The binder covers a surface of β-strands, with adjoining loops and helices, on a transposase IS200-like domain-containing protein from Chitinophaga. Nonpolar patches lie there among charged side chains and exposed backbone groups. All structures and outcomes below are computed rather than measured, so effects on binding are at best plausible estimates.

Target sequence: MELFTASCSNNRLLLRKYEHKEIIMNSLAFMVREKRIWLYGYVIMEDEFHLLWKKQPAWEHKNIRQMLLKFTAQQIKRSLWAGDRKELELYRSQLHDRQFQFWEKTAFSAAIPDADAAEEKLAQLHEVPVSAGFCNGVTDYTFSSAAFYQEGYDPEGIMTHYHHCFPELSENC

Starting minibinder, 71 residues: NDDDDYDEFSEKDKKFFFKLFEEFKEKYGDSDNWKEEFKKFFKEKLKDTKFKDNYKEIINTLLKVYILFFP

Modelled complex:
């Protein structure tokens, strides 16, 4: 299991539009349905998102972070091209090899070593929208996995409980 | 594809950042203006590293990680 954090370029509120948050969620749902990842947790903010996830064995040698960021960048570009070309120009790259850059070049990942660490990170992750003032309770934020853990809410069937990654004895999987 | 490869921090760099998070928390964690102190502290710590030319991007990412790990 790893924690993955991606930030929008230059602290811009790229994900303020629900359509752009939905692009992230739809991309994650695709990766889960294609058996590329297990998704254990998420929160999608206006300028960043956080995931708790793991590669499935068939995808162990693939860069799933790169796949997600490139695919979502392409979908967001299409959305802004069709709907808001002024906003699209804010993301024009100074680099020779690309027209636009929506994500910061360097993302953060950290290994989550055990179930206690995973539980702690999920709790902290779910509090991010509350601490930022977007909602009063962790289950009140739409783009959060909190409702899955507290209420069993997963209408798309994309969530896996974090205990799946840390069975008491790995031989019991 | 319009995008280049996205980079990741090495394990050595992550250990370096988490050590700095602990030092920052101890010295400034209770300050009312800790976010401004965070930016100043990390700007000073990164200026003589391989991050000297992109420290603004790095600091923004580190702040988001710090909030998540050091609530």

The binder's acidic N-terminal loop runs along target Lys105 to Ala107, near the basic Arg65 and Lys70. Its first helix meets target Phe108 and Ser109, and its third extends from target Asn11 and Glu104, past Asp47 and Glu48, to Leu3, His50 and Leu125. Each trial mutates the parent, meaning the best design so far.

## Trial 1: Leu68Tyr

Leu68Tyr, in the binder's third helix, leaves predicted affinity about the same. Leucine rests against target Leu3, His50, Gln124 and Leu125. Tyrosine keeps His50 and Leu125, reaches Val128 and hydrogen-bonds to Glu48, but binder Asn60 loses its hydrogen bond to target Asn11. Gains and losses may cancel, and the parent stays.

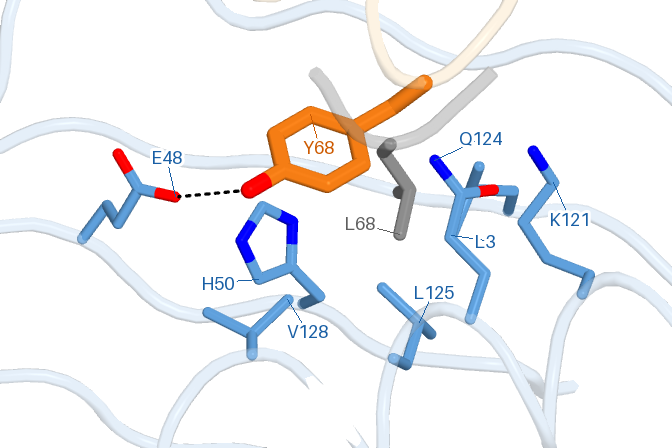
Leu68Tyr, with the old side chain gray, the new one orange and target residues, including Leu3, Glu48, His50 and Leu125, blue. Throughout, dashed lines are the polar contacts of just the one model drawn; the description keeps to bonds found in a majority of the models.

## Trial 2: Asp3Tyr and Glu8Asp

With the loop mutations Asp3Tyr and Glu8Asp, the design is about as likely to bind, by the model. Position 3 gives up target Lys70 and only grazes Gln66. The shorter acid at position 8 exchanges a salt bridge with target Arg65 for hydrogen bonds to Ser109, possibly an even trade. Neither mutation is kept.

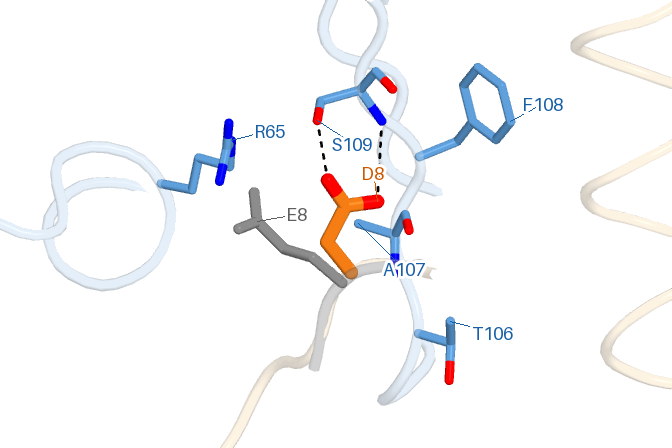
Glu8Asp beside target Arg65 and Thr106 to Ser109.

## Trial 3: Glu8Ser and Lys64Tyr

Glu8Ser and Lys64Tyr together make little difference to predicted affinity. Ser8 hydrogen-bonds to target Ser109 instead of pairing with Arg65. In the third helix, Tyr64 loses lysine's salt bridges to target Asp47 and Glu48 but still contacts both. New hydrogen bonds, from binder Phe9 to target Ala107 and binder Thr61 to target Ser7, may compensate. The parent is unchanged.

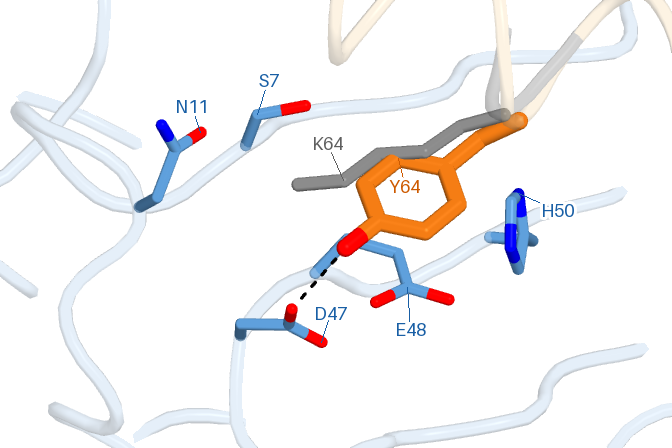
Lys64Tyr among target Ser7, Asn11, Asp47, Glu48 and His50.

## Trial 4: Glu57Asn and Lys64Asn

Predicted affinity holds steady with Glu57Asn and Lys64Asn, both in the third helix. Asn57 removes a negative charge close to target Glu104, while Asn64 replaces the salt bridges to target Asp47 and Glu48 with a hydrogen bond to Glu48. Reduced repulsion could offset reduced attraction, although neither is tested separately. The pair is not retained.

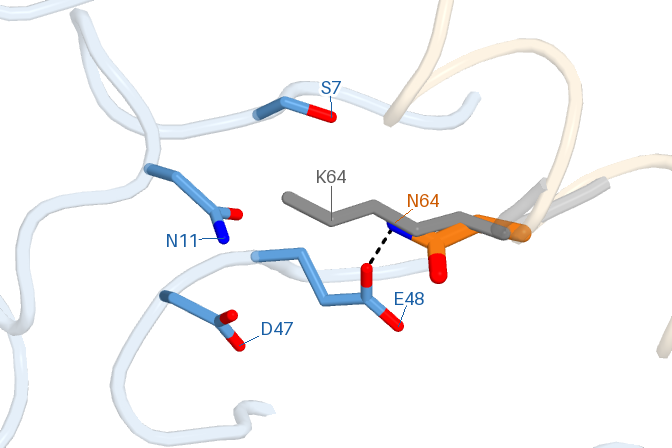
Lys64Asn with target Ser7, Asn11, Asp47 and Glu48.

## Trial 5: Leu63Ile

Leu63Ile gives higher predicted affinity and becomes part of the parent. Neither side chain at this third-helix position makes lasting contact with the target, although binder Tyr6 now lies against target Lys70. Moving the side-chain branch nearer the backbone may adjust the binder's own packing, but the local contacts do not explain the gain.

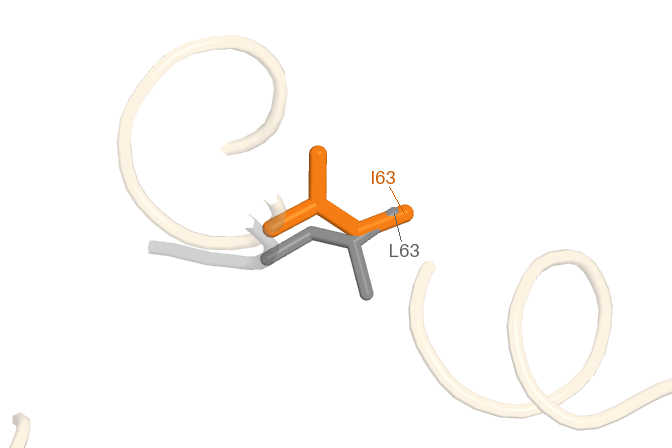
Leu63Ile, with no target residue near enough to be drawn.

## Trial 6: Asp7Glu and Ile67Pro

Asp7Glu with Ile67Pro makes the design far more likely to bind, by the model, and both are carried forward. In the loop, Glu7 preserves the backbone hydrogen bonds to target Lys105 and Ala107, and its longer side chain adds a salt bridge to Lys105. Position 67, near the end of the third helix, has no persistent target contact before or after. Proline restricts the backbone and might reshape that end, but this trial alone cannot apportion the credit.

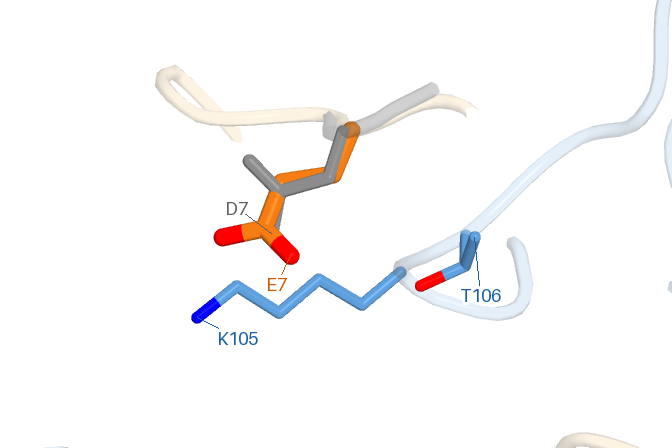
Asp7Glu next to target Lys105 and Thr106.

## Trial 7: Glu8Leu and Thr61Glu

Predicted affinity is far lower with Glu8Leu and Thr61Glu, which are discarded. Leu8 still touches target Arg65 but cannot form glutamate's salt bridge to it or hydrogen bond to Ser109. In the third helix, Glu61 replaces a marginal contact and brings negative charge close to target Glu104. Since other variants tolerate losing the Arg65 salt bridge, repulsion is a plausible but unproven cause.

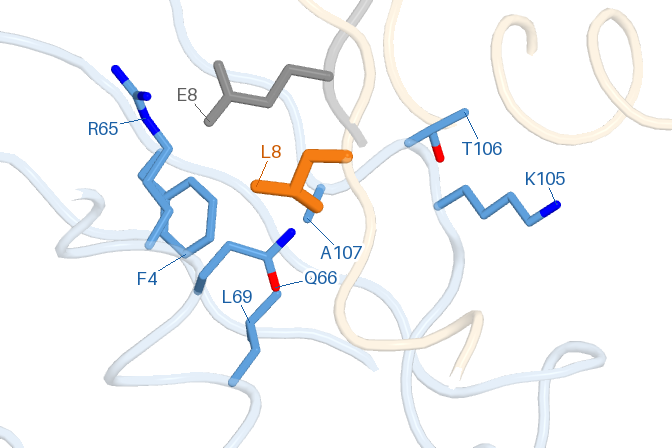
Glu8Leu amid target residues including Arg65, Gln66 and Ala107.

## Trial 8: Glu57Leu

Glu57Leu alone leaves the design much less likely to bind, by the model, so the parent stands. Leucine removes the like-charge pairing with target Glu104, yet only brushes that residue and Asn10. Binder Asn60 also loses its hydrogen bond to target Glu104, and binder Tyr6 its contact with target Lys105. These losses may outweigh any electrostatic relief.

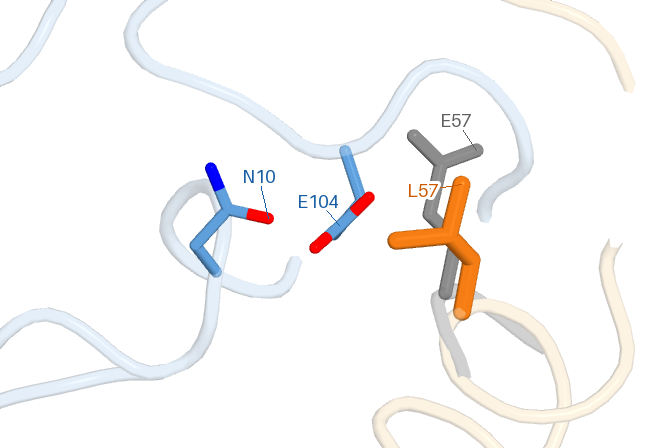
Glu57Leu near target Asn10 and Glu104.

## Trial 9: Glu7Asp

The reversion Glu7Asp has no clear effect on predicted affinity, and the parent keeps Glu7. The salt bridge to target Lys105 disappears, while the backbone hydrogen bonds to Lys105 and Ala107 persist. The longer side chain thus seems dispensable, which points to Ile67Pro as the main source of the gain in trial 6.

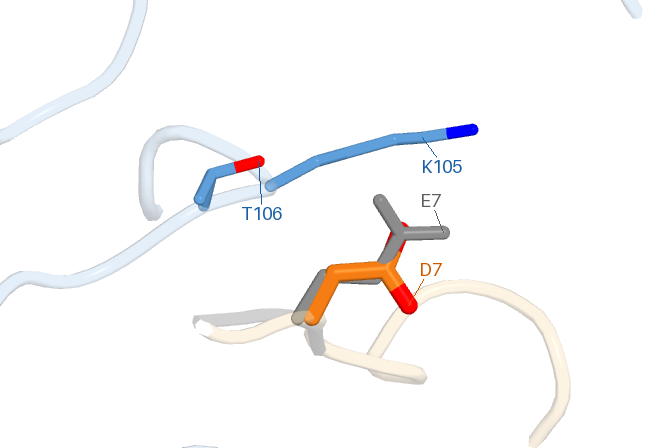
Glu7Asp alongside target Lys105 and Thr106.

## Trial 10: Glu7Asp and Phe70Tyr

Combining Glu7Asp with Phe70Tyr yields much the same predicted affinity, and neither is adopted. Asp7 keeps the backbone pairing and this time does form a salt bridge with target Lys105, again suggesting that the bridge matters little. Neither aromatic residue at position 70, in the binder's tail, engages the target consistently.

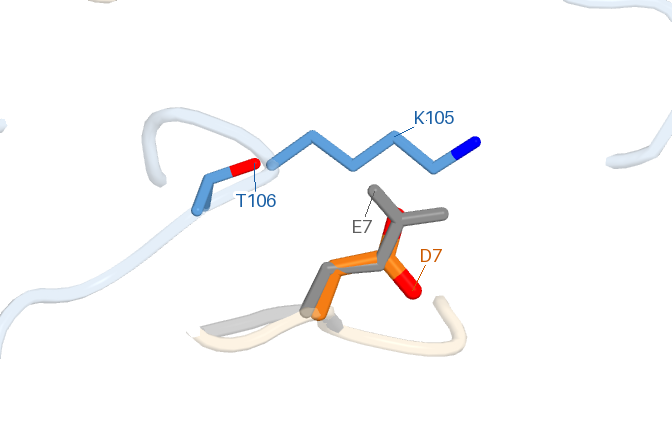
Glu7Asp in the double mutant, with target Lys105 and Thr106.

## Trial 11: Tyr6Asp

Tyr6Asp lowers predicted affinity and is rejected. The loop tyrosine spreads across target Gln66, Leu69, Lys70, Trp103 and Lys105, of which aspartate retains only Lys105. A backbone hydrogen bond to target Thr106 appears, but binder Glu7 loses its backbone pairing with target Lys105. The ring probably anchors the loop in a way that a small acid cannot, even among lysines.

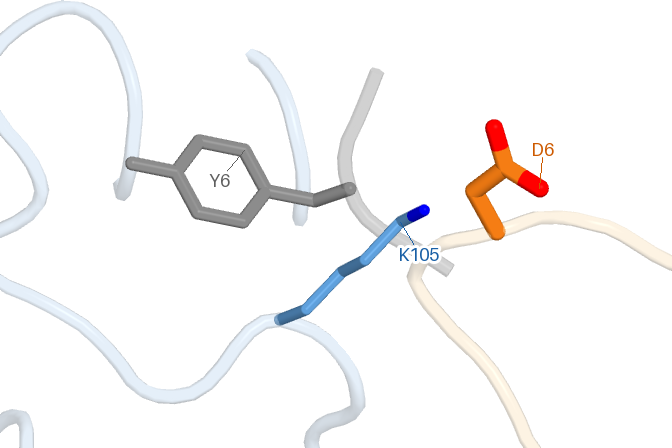
Tyr6Asp near target Lys105, with the old binder superimposed on the new pose.

## Trial 12: Asp3Leu and Leu68Gln

By the model, Asp3Leu and Leu68Gln make binding far less likely, and the parent is retained. Position 3 moves from a glancing contact with target Lys70 onto Ala73. Gln68 keeps most of leucine's neighbors but sets a polar amide against target Leu3 and Leu125, while binder Lys64 loses hydrogen bonds to target Ser7 and Asn11. The polarity mismatch may be costly, though Asp3Leu could also contribute.

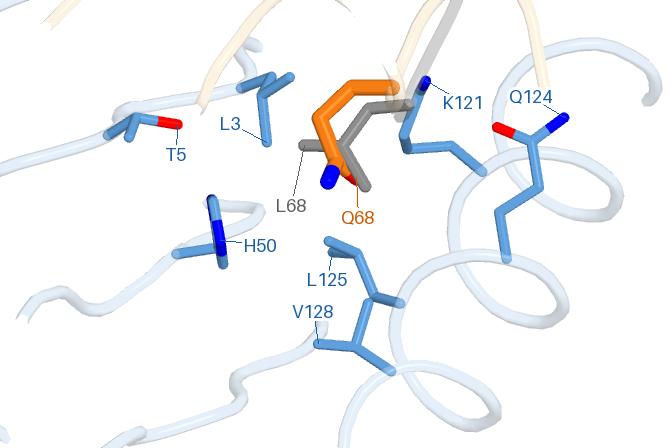
Leu68Gln among target residues including Leu3, His50, Lys121 and Leu125.

## Trial 13: Asp5Tyr and Pro71Lys

Asp5Tyr plus Pro71Lys results in lower predicted affinity, and both are dropped. Tyr5 escapes the like charge of target Asp97 and leans on Lys105, while the binder's last residue only skims target Gln124 in either form. Binder Asp3 and Asp4 gain contacts, but Tyr6 loses target Lys70, Trp103 and Lys105. A loop rearrangement at the expense of Tyr6 could explain the decline.

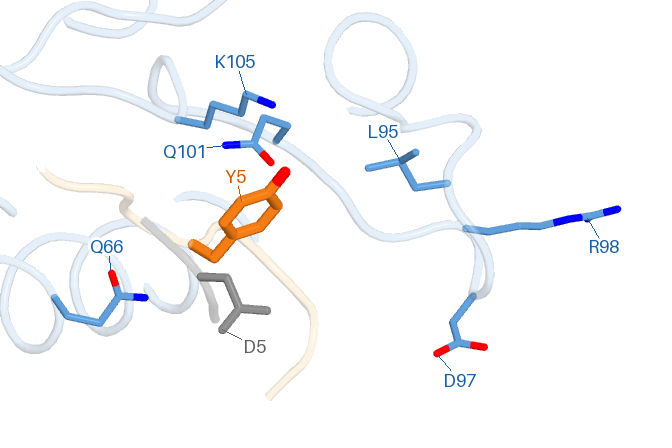
Asp5Tyr with target residues including Asp97, Arg98 and Lys105.

## Trial 14: Asn60Thr

With Asn60Thr, in the third helix, the design is less likely to bind, by the model. Asparagine hydrogen-bonds to target Asn11 and Glu104, whereas threonine touches both without bonding. Its shorter side chain presumably lacks the amide's reach and geometry, and the parent keeps Asn60.

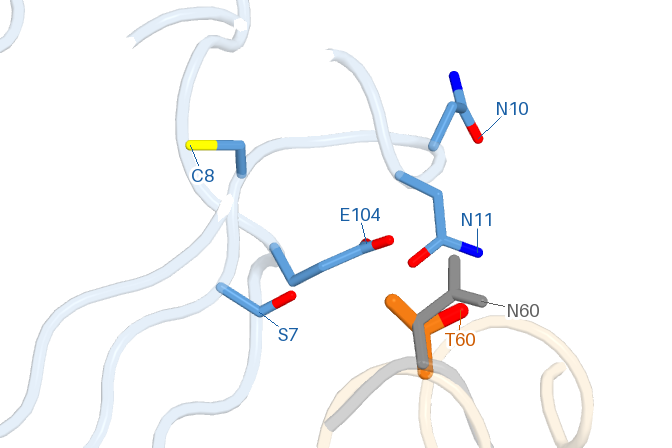
Asn60Thr beside target residues including Asn11 and Glu104.

## Trial 15: Glu8Asp and Glu57Asp

Predicted affinity falls with Glu8Asp and Glu57Asp, so neither is kept. Asp8 bonds to target Ser109 but loses Arg65, and Asp57 remains close to target Glu104. Binder Tyr6, Phe9 and Lys14 lose contact with target Lys70, Ala107 and Phe108, respectively, suggesting a looser fit. Glu8Asp is tolerated in trial 2, but with a different parent and partner, so the loss cannot be assigned to Glu57Asp alone.

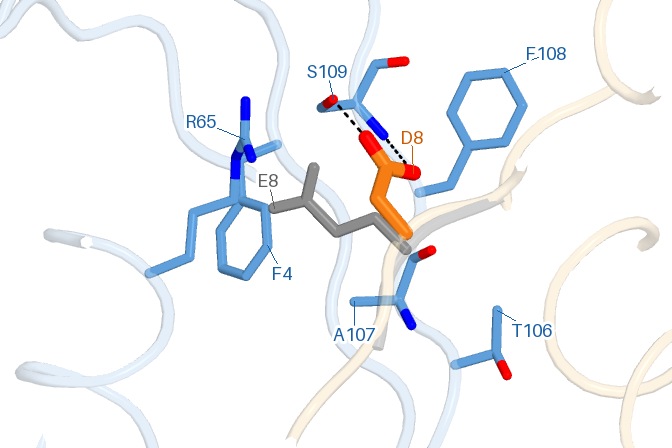
Glu8Asp with target Phe4, Arg65 and Thr106 to Ser109.

## What the target wants from a binder

The best design overall comes from trial 6 and carries Asp7Glu, Leu63Ile and Ile67Pro. Its predicted affinity is far higher than that of the starting design, and its interface is modelled with confidence.

Final sequence: NDDDDYEEFSEKDKKFFFKLFEEFKEKYGDSDNWKEEFKKFFKEKLKDTKFKDNYKEIINTLIKVYPLFFP

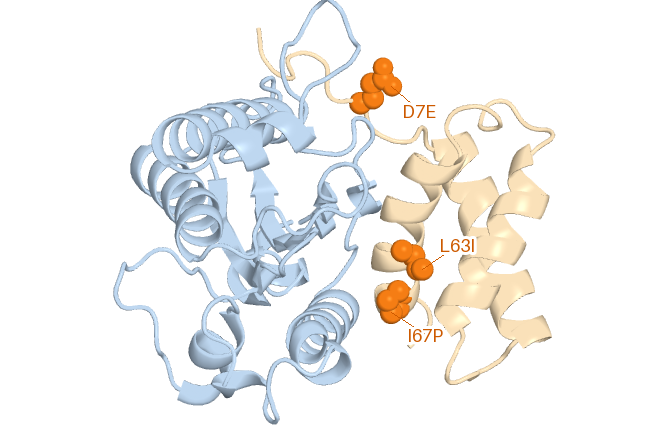
The final complex, with the target pale blue, the binder pale orange and side chains that differ from the start as orange spheres.

In the binder's loop, the predictions favor an aromatic residue at position 6 against target Leu69 and Trp103, and backbone pairing from position 7, where either acid serves. Binder Phe9, Phe18, Val65 and Phe69 form a nonpolar cover over target Phe108, although no trial varies them.

In the third helix, they favor an amide at position 60 for target Asn11 and Glu104, and a large, mostly nonpolar side chain at 68, either leucine or tyrosine. Binder Lys64 complements target Asp47, though tyrosine and asparagine are tolerated in double mutants. Isoleucine at 63 and, by inference, proline at 67 are preferred despite lacking steady target contact.

The predictions disfavor aspartate at 6, threonine at 60 and leucine at 57, even though the last removes an apparent repulsion. With less certainty, because the mutations come in pairs, they also argue against an acid at 61, glutamine at 68 and loop changes that displace binder Tyr6.